# Fitting a nanobody to the helical face of a NifU domain

How could a binder cover exposed hydrophobic side chains without stranding the polar groups between them? That was the problem posed by a surface of helices and short loops on our target, the NIF system FeS cluster assembly NifU C-terminal domain-containing protein. Burying hydrocarbon generally pays, while burying an amide or a charge without a partner has a cost.

The target sequence was: MEDLESKVVEAIKYVRPSLQNDGGDIEFVKLEGYKVYVRLQGACAGCMMAEMTLKNGVERMLKYNVDDKLEVVDLTLEER

The starting nanobody was: QVQLQESGGGLVQAGGSLRLSCAASRSIDSFNAMNWYRQPPGMQRELVATITRDGSTNYADSVKGRFTISRDRARNTVYLQMNSLKPEDTGVYYCNAFELSFRSGSYGFYWGQGTQVTVSS

Co-folded model of the target and the binder:
């Protein structure tokens, strides 16, 4: 459990530089089972289509780099 | 379109060393990360090593201290130096690149065709 969360947090660093370069960011919030809760921040946070595509890209990266059972939940979309 | 070509695989004795290369058809600085995966016989593909755009590296526990990922930006090439090889390191090694574009809201995963590494006891 600790190893999975640590691996997820480390893997999310793979995407942060490109998001930060474009004026955004991603925040890890929590891991519950295999659900990874994040917040996308910045200029694209309110852009539904782009945000869904980014969420799917992060999820695929986590499935390949950490564990194929992981799912990403974007709290920014949930809070809308 | 992105092409990734692996090379440097082969047959090696246990305890030996091998260096894999992955040449990219595009600047490797354009990717968020480049990865090495391996697929042992009869098993699922597993992540071996990662190098991010800023040069940070990460390794699977099974290869830490034995494998080193590196890059040559001028040649658009990523390497995997494999030392102290074991029979369980046998498998097909794949190069992978990942990109995520925040401005376009898109992503890409690109795979090479793989190179066979066989470690004999």
């Amino acid at each position: 459990m600790e190893d999975l969360e640590s691996k997820v947090v480390e893997a999310i660093k793979y995407v942060r530089p490109s998001l930060q370069n474009d004026g955004g960011d991603i925040e890890f919030v929590k891991l519950e089972g295999y659900k990874v809760y994040v917040r996308l921040q910045g200029a694209c946070a309110g852009c539904m289509m782009a945000e869904m595509t980014l969420k799917n890209g992060v999820e695929r990266m986590l499935k390949y780099n950490v564990d194929d059972k992981l799912e990403v939940v974007d709290l920014t979309l949930e809070e809308r | 379109q992105v092409q990734l070509q692996e090379s440097g695989g082969g047959l090696v004795q246990a305890g030996g060393s091998l260096r894999l290369s992955c040449a990219a058809s595009r600047s490797i600085d354009s990717f968020n990360a480049m990865n090495w995966y391996r697929q042992p016989p009869g098993m699922q593909r597993e992540l071996v090593a990662t190098i991010t755009r800023d040069g940070s590296t990460n390794y699977a526990d099974s290869v830490k201290g034995r494998f080193t990922i590196s890059r040559d930006r001028a040649r658009n090439t990523v390497y995997l130096q494999m030392n102290s090889l074991k029979p369980e390191d046998t498998g097909v090694y794949y190069c992978n690149a990942f990109e995520l574009s925040f401005r376009s809201g898109s992503y890409g995963f690109y795979w090479g065709q793989g190179t066979q590494v066989t470690v004999s006891s």

Residues were numbered sequentially along each chain, not by an antibody scheme. Every structure and every change in binding came from a model's prediction of the interface, and nothing was measured. Each design was made from the best one so far, the incumbent, and compared with it.

## The binder's CDR loops

Design 1 carried Phe102Leu in CDR3. The starting nanobody had no reliable placement on the target, so the phenylalanine had no assignable partners. Computed binding went down, and the placement stayed uncertain.

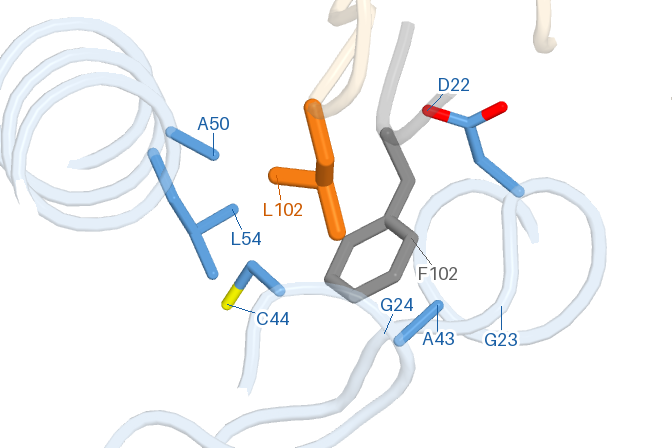
Phe102Leu near target Asp22, Ala43 and Leu54, with the old side chain gray, the new one orange and target residues blue. Here and below, any dashes link polar atoms that lie close in one sampled model; the text counts only contacts that most of the models share.

Design 2, Asp29Ser/Phe102Tyr, removed a charge from CDR1 and added a hydroxyl in CDR3, at positions whose partners were unknown. Computed binding fell. Without a trustworthy complex, no contact could explain why.

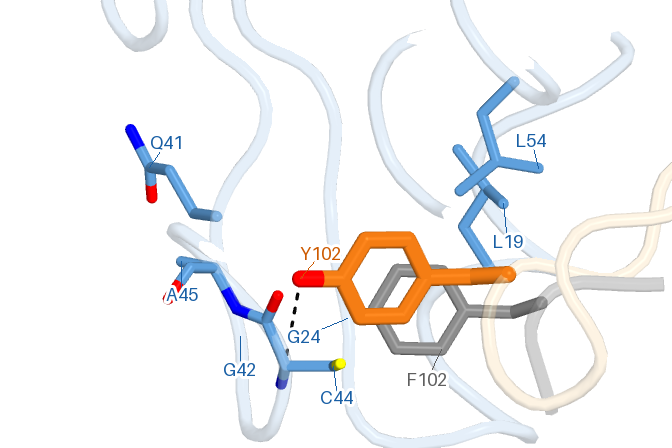
Phe102Tyr near target Leu19, Gly42 and Leu54.

In design 3, Asn58Ile/Arg103His replaced a CDR2 amide and a CDR3 positive charge, neither with defined contacts. Computed binding dropped below the incumbent's, and the nanobody's position remained unresolved.

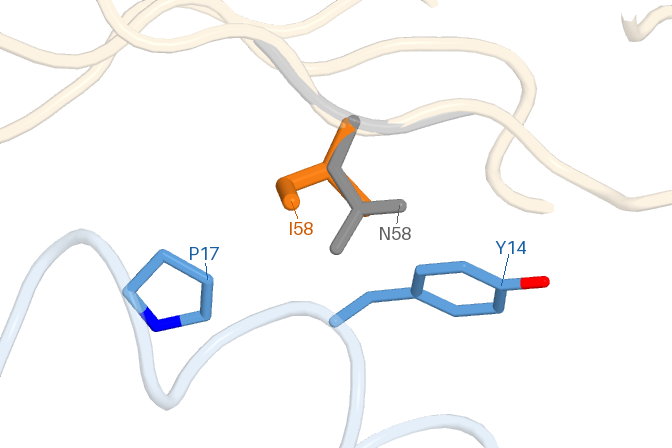
Asn58Ile near target Tyr14 and Pro17, with the old binder laid onto the new pose.

Design 4 brought Leu100Phe/Ser106Pro to CDR3, again with no established contacts to start from. Computed binding went down. Proline restricts a loop's backbone, but the model was too uncertain to implicate either edit.

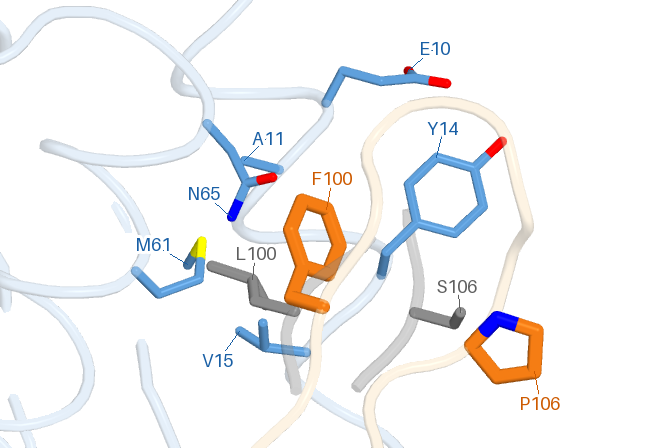
Leu100Phe/Ser106Pro near target Tyr14, Val15 and Met61, with the old binder laid onto the new pose.

Design 5, Phe102Tyr/Arg103Ser, changed two CDR3 neighbours whose partners were likewise undefined. Computed binding declined, with no dependable structure to interpret, and the starting sequence remained the incumbent.

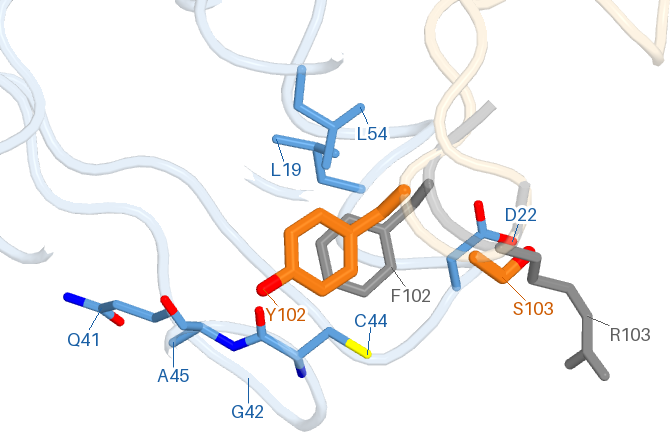
Phe102Tyr/Arg103Ser near target Leu19, Asp22 and Leu54.

Design 6, Ala33Leu/Gly105Ser, enlarged small residues in CDR1 and CDR3 that had no assignable contacts. Computed binding went up sharply, and this became the incumbent. The nanobody now had a definite position, with its Leu33 against target Tyr14, Met61 and Asn65, and its Ser105 against target Ala50. Leucine plausibly filled a hydrophobic space between the helices, while serine may have steadied CDR3, but neither edit was tested alone.

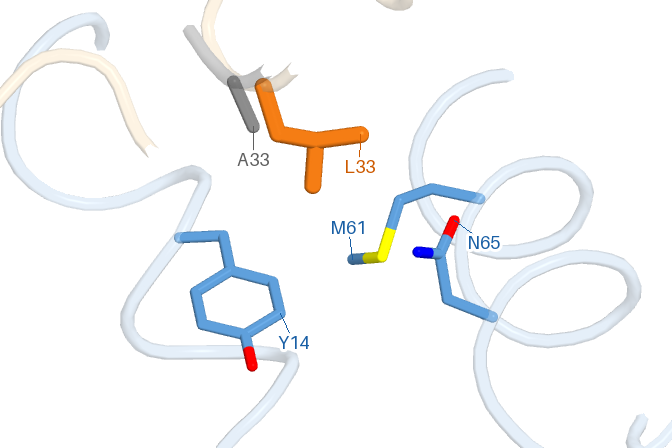
Ala33Leu with target Tyr14, Met61 and Asn65.

## The target helix around Met61

Design 7 was Phe98Gln/Phe109Trp. Binder Phe98 had rested on target Val15, Gly57 and Met61, and binder Phe109 on target Arg60 and Tyr64. Computed binding fell steeply, and the model could no longer place the nanobody reliably. An amide on a hydrophobic patch or an oversized indole could each have been responsible.

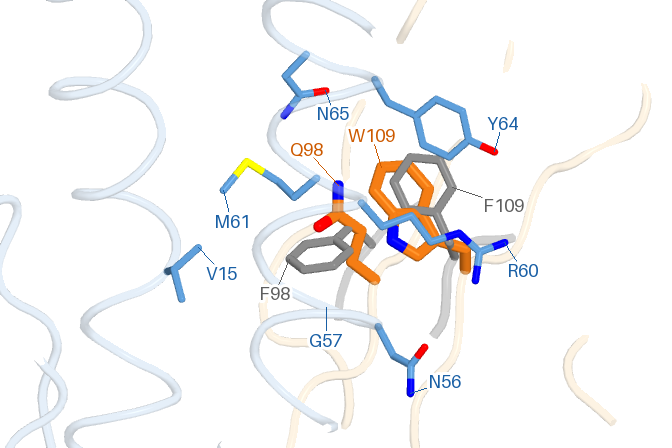
Phe98Gln/Phe109Trp near target Val15, Gly57, Arg60, Met61 and Tyr64.

Design 8 made the single edit Phe98Tyr, on the ring lying over target Val15, Gly57 and Met61. Computed binding held about level, and the incumbent stayed. Tyrosine kept those contacts and hydrogen-bonded to the Gly57 backbone. Binder Tyr107 reached target Arg60, while binder Leu33 and Tyr37 lost their packing against target Met61 and Tyr64, respectively. Gains and losses apparently cancelled.

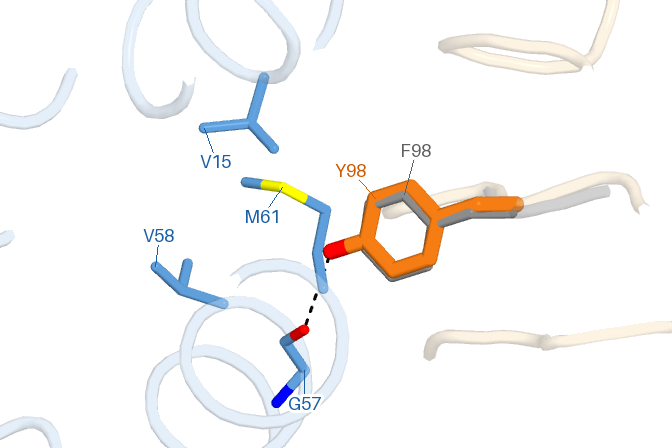
Phe98Tyr with target Val15, Gly57, Val58 and Met61.

Design 9, Asn35Glu/Phe98Tyr, changed that same ring along with a CDR1 asparagine that had hydrogen-bonded to target Asn65. Computed binding went far down, leaving no credible arrangement of the complex. Since the tyrosine alone had been tolerated, the glutamate was implicated, probably because it put a longer, charged side chain where a neutral amide had fitted.

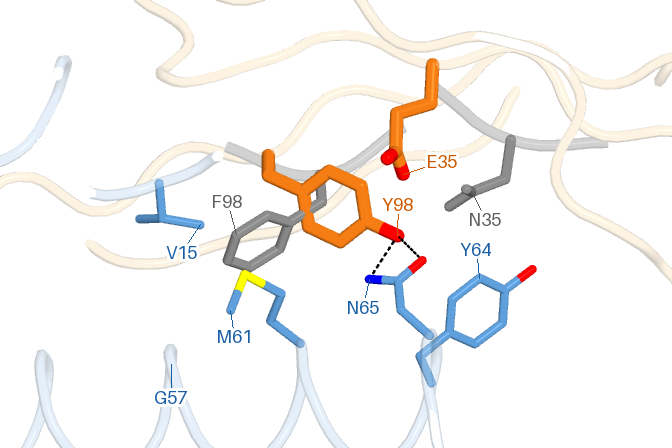
Asn35Glu/Phe98Tyr near target Gly57, Met61 and Asn65.

## Target Tyr14, Ser18 and the nearby loops

Design 10 carried Asn32Val in CDR1, where the asparagine had hydrogen-bonded to target Ser18 and the backbone of target Tyr14. Computed binding was essentially unchanged, and the edit was not kept. Valine lay against target Tyr14 and Val15, and target Ser18 bonded to binder Arg53 instead of the backbone of binder Leu100. Binder Tyr37 lost its packing with target Tyr64. Hydrophobic contact seemed to compensate for the missing hydrogen bonds.

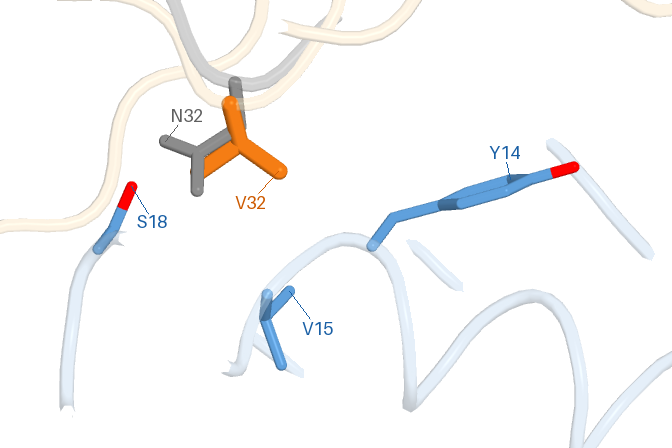
Asn32Val with target Tyr14, Val15 and Ser18.

In design 11, Phe102Arg replaced a ring nestled among target Leu19, Asp22, Gly24, Gly42, Ala43 and Leu54. Computed binding hardly moved, so the incumbent stood. Arginine gave up Leu19 and Ala43 but touched target Gly23 and hydrogen-bonded with Asp22, while binder Tyr107 met target Arg60. Its long side chain probably covered much of the same surface, with polar bonds making up the difference.

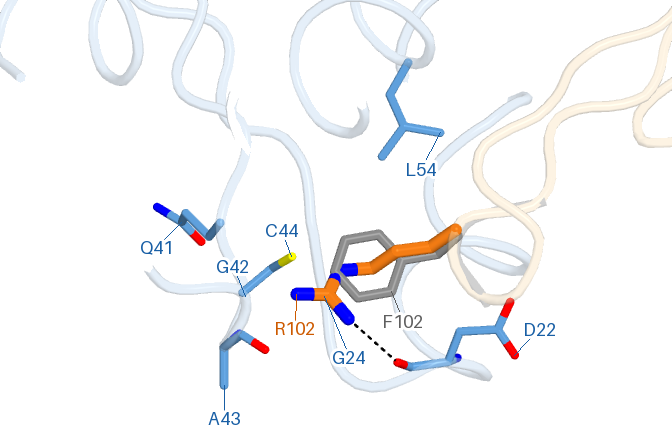
Phe102Arg with target Asp22, Gly24, Gly42 and Leu54.

Design 12 was Arg53Glu/Ser106Ile. Binder Arg53 had only grazed target Ser18, as binder Ser106 had target Thr53 and Leu54. Computed binding went down. Both new side chains remained peripheral. The backbone of binder Phe102 gained a bond to target Asp22, but its ring left target Leu19, and hydrogen bonds from binder Asn32 and Leu100 to target Tyr14 and Ser18, respectively, disappeared. The cost may therefore have been indirect, and it could not be assigned to one edit.

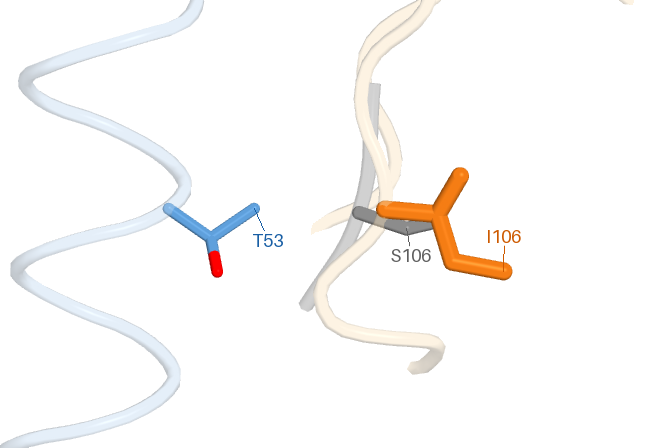
Ser106Ile with target Thr53.

Design 13, Thr52Val, exchanged a hydroxyl for a methyl on a CDR2 residue that leaned against target Tyr14. Computed binding went up, making this the incumbent. Valine kept the contact, and binder Asn58 gained a hydrogen bond to the same tyrosine. A nonpolar side chain of nearly identical shape likely suited the aromatic ring better and was cheaper to bury.

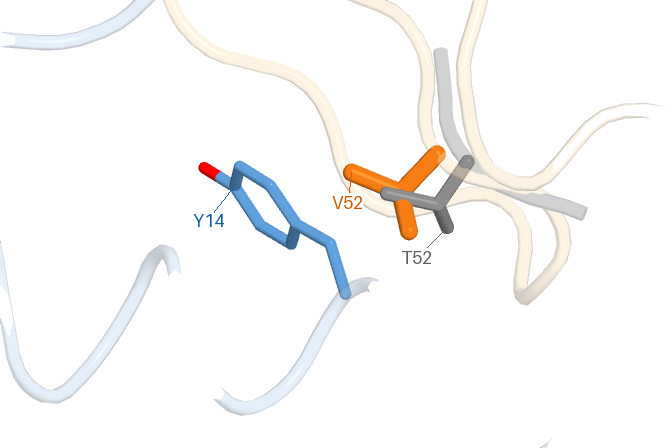
Thr52Val with target Tyr14.

## Across the two target helices

Design 14 combined Asn32Val/Phe109Leu. Binder Asn32 had bonded to target Ser18 and the Tyr14 backbone, and binder Phe109 had lain against target Arg60 and Tyr64. Computed binding rose, and both edits passed into the incumbent. Leu109 kept the phenylalanine's partners, Val32 met target Tyr14 and Val15, and binder Arg53 again replaced the Leu100 backbone as a partner for target Ser18. Binder Phe98 lost contact with target Val15. Asn32Val had been neutral on an earlier incumbent, so the gain may have come from the leucine or from the combination; the contacts did not settle it.

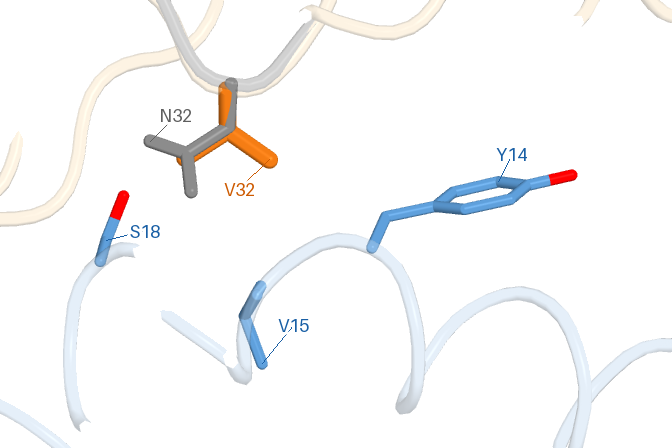
Asn32Val with target Tyr14, Val15 and Ser18.

Design 15, Thr50His/Phe98Leu, changed a threonine that had just brushed target Asn65 and the ring covering target Gly57 and Met61. Computed binding dropped heavily, and the placement became unreliable. Histidine may have crowded the interface, or leucine may have failed to cover the flat patch that a glycine leaves on a helix.

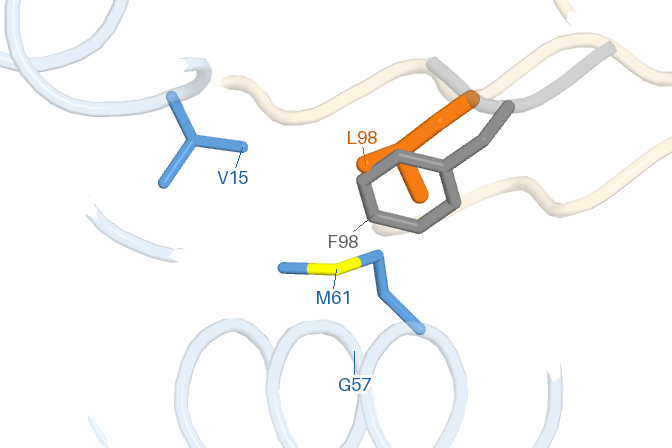
Phe98Leu near target Val15, Gly57 and Met61.

In design 16, Asn58Ile replaced the amide that had hydrogen-bonded to target Tyr14. Computed binding stayed about the same, and the incumbent was retained. Isoleucine settled against that tyrosine while binder Leu33 lost touch with it, suggesting that nonpolar contact could stand in for this hydrogen bond.

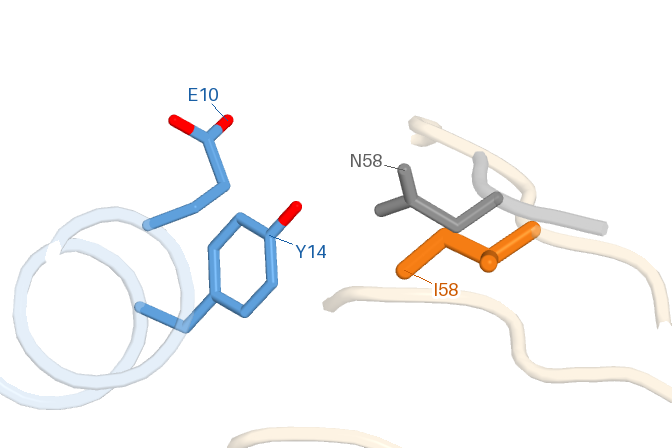
Asn58Ile with target Glu10 and Tyr14.

Design 17 applied Phe98Tyr to the current incumbent, whose ring sat over target Gly57 and Met61. There was no appreciable change in computed binding, and the edit was not carried forward. Tyrosine preserved both contacts and again bonded to the Gly57 backbone, perhaps just repaying the cost of taking its hydroxyl out of water.

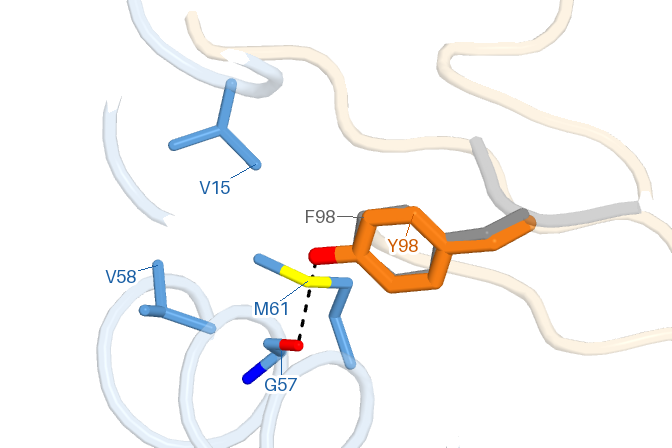
Phe98Tyr with target Val15, Gly57, Val58 and Met61.

Design 18 was Asn58Asp/Tyr107Val. Binder Asn58 had bonded to target Tyr14, while binder Tyr107 had stretched along target Thr53, Asn56, Gly57 and Arg60. Computed binding went down sharply, and no dependable complex remained. Valine was probably too short to span that stretch of helix, although the new negative charge could also have contributed.

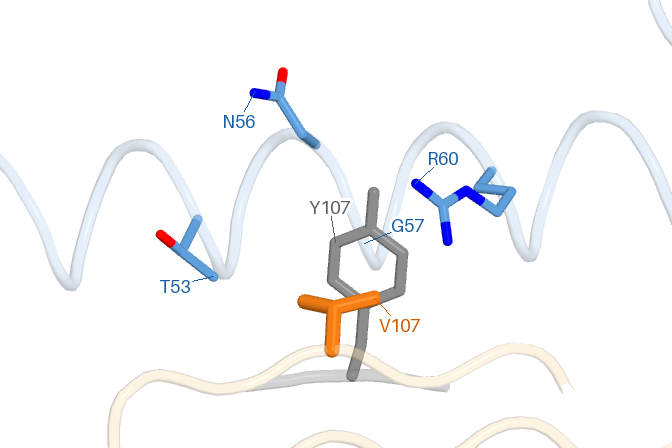
Tyr107Val near target Thr53, Asn56, Gly57 and Arg60.

Design 19 carried Asn35Phe/Phe102Leu. The asparagine had bonded to target Asn65, and the phenylalanine had touched target Leu19, Asp22, Gly24, Gly42 and Leu54. Computed binding fell a long way. Binder Phe35 pressed against Asn65 without a hydrogen bond; binder Leu33 and Leu47 lost that target residue, while binder Tyr37 bonded to it. Binder Leu102 gained a backbone bond to Asp22 but reached neither glycine. Crowding at one site and poorer coverage at the other were both plausible causes.

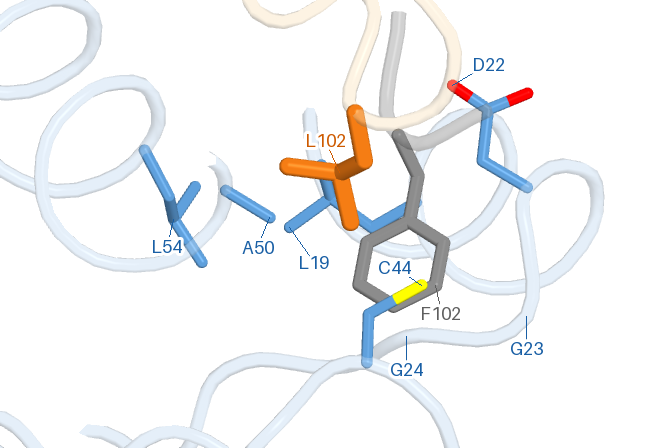
Phe102Leu with target Leu19, Asp22, Gly24 and Leu54.

## The whole interface

The best design overall was design 14, which differed from the start by Asn32Val/Ala33Leu/Thr52Val/Gly105Ser/Phe109Leu. Its computed binding was far higher than the starting nanobody's, and its interface was predicted with confidence.

Its sequence was: QVQLQESGGGLVQAGGSLRLSCAASRSIDSFVLMNWYRQPPGMQRELVATIVRDGSTNYADSVKGRFTISRDRARNTVYLQMNSLKPEDTGVYYCNAFELSFRSSSYGLYWGQGTQVTVSS

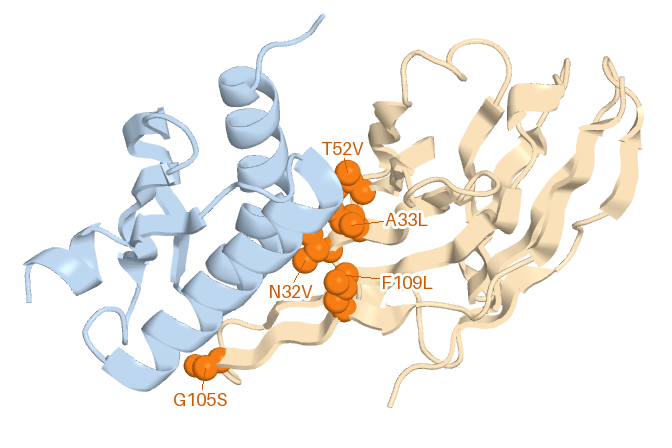
The final complex, with the target pale blue, the binder pale orange and side chains that differ from the start as orange spheres.

What, then, did this target want? Around target Tyr14, the predictions favored aliphatic side chains: binder Leu33, which also reached target Met61, and binder Val52, with valine or asparagine acceptable at binder position 32. Along the other helix, they favored phenylalanine or tyrosine at binder position 98 over target Gly57 and Met61, Tyr107 beside it, and Leu109 against target Arg60 and Tyr64. Binder Leu100 and Phe102 covered target Leu19 and Leu54, and Ser105 met target Ala50. Arginine served about as well at binder position 102, where it too reached the target's loop glycines.

Among polar residues, the predictions favored keeping the small, neutral binder Asn35 opposite target Asn65, whereas adding a hydrogen bond at binder position 98 brought no clear gain. They argued against negative charge at binder position 35. Less certainly, because those edits came in pairs, they also argued against bulk at binder positions 35 and 50, and against removing the aromatic rings at 98 and 107.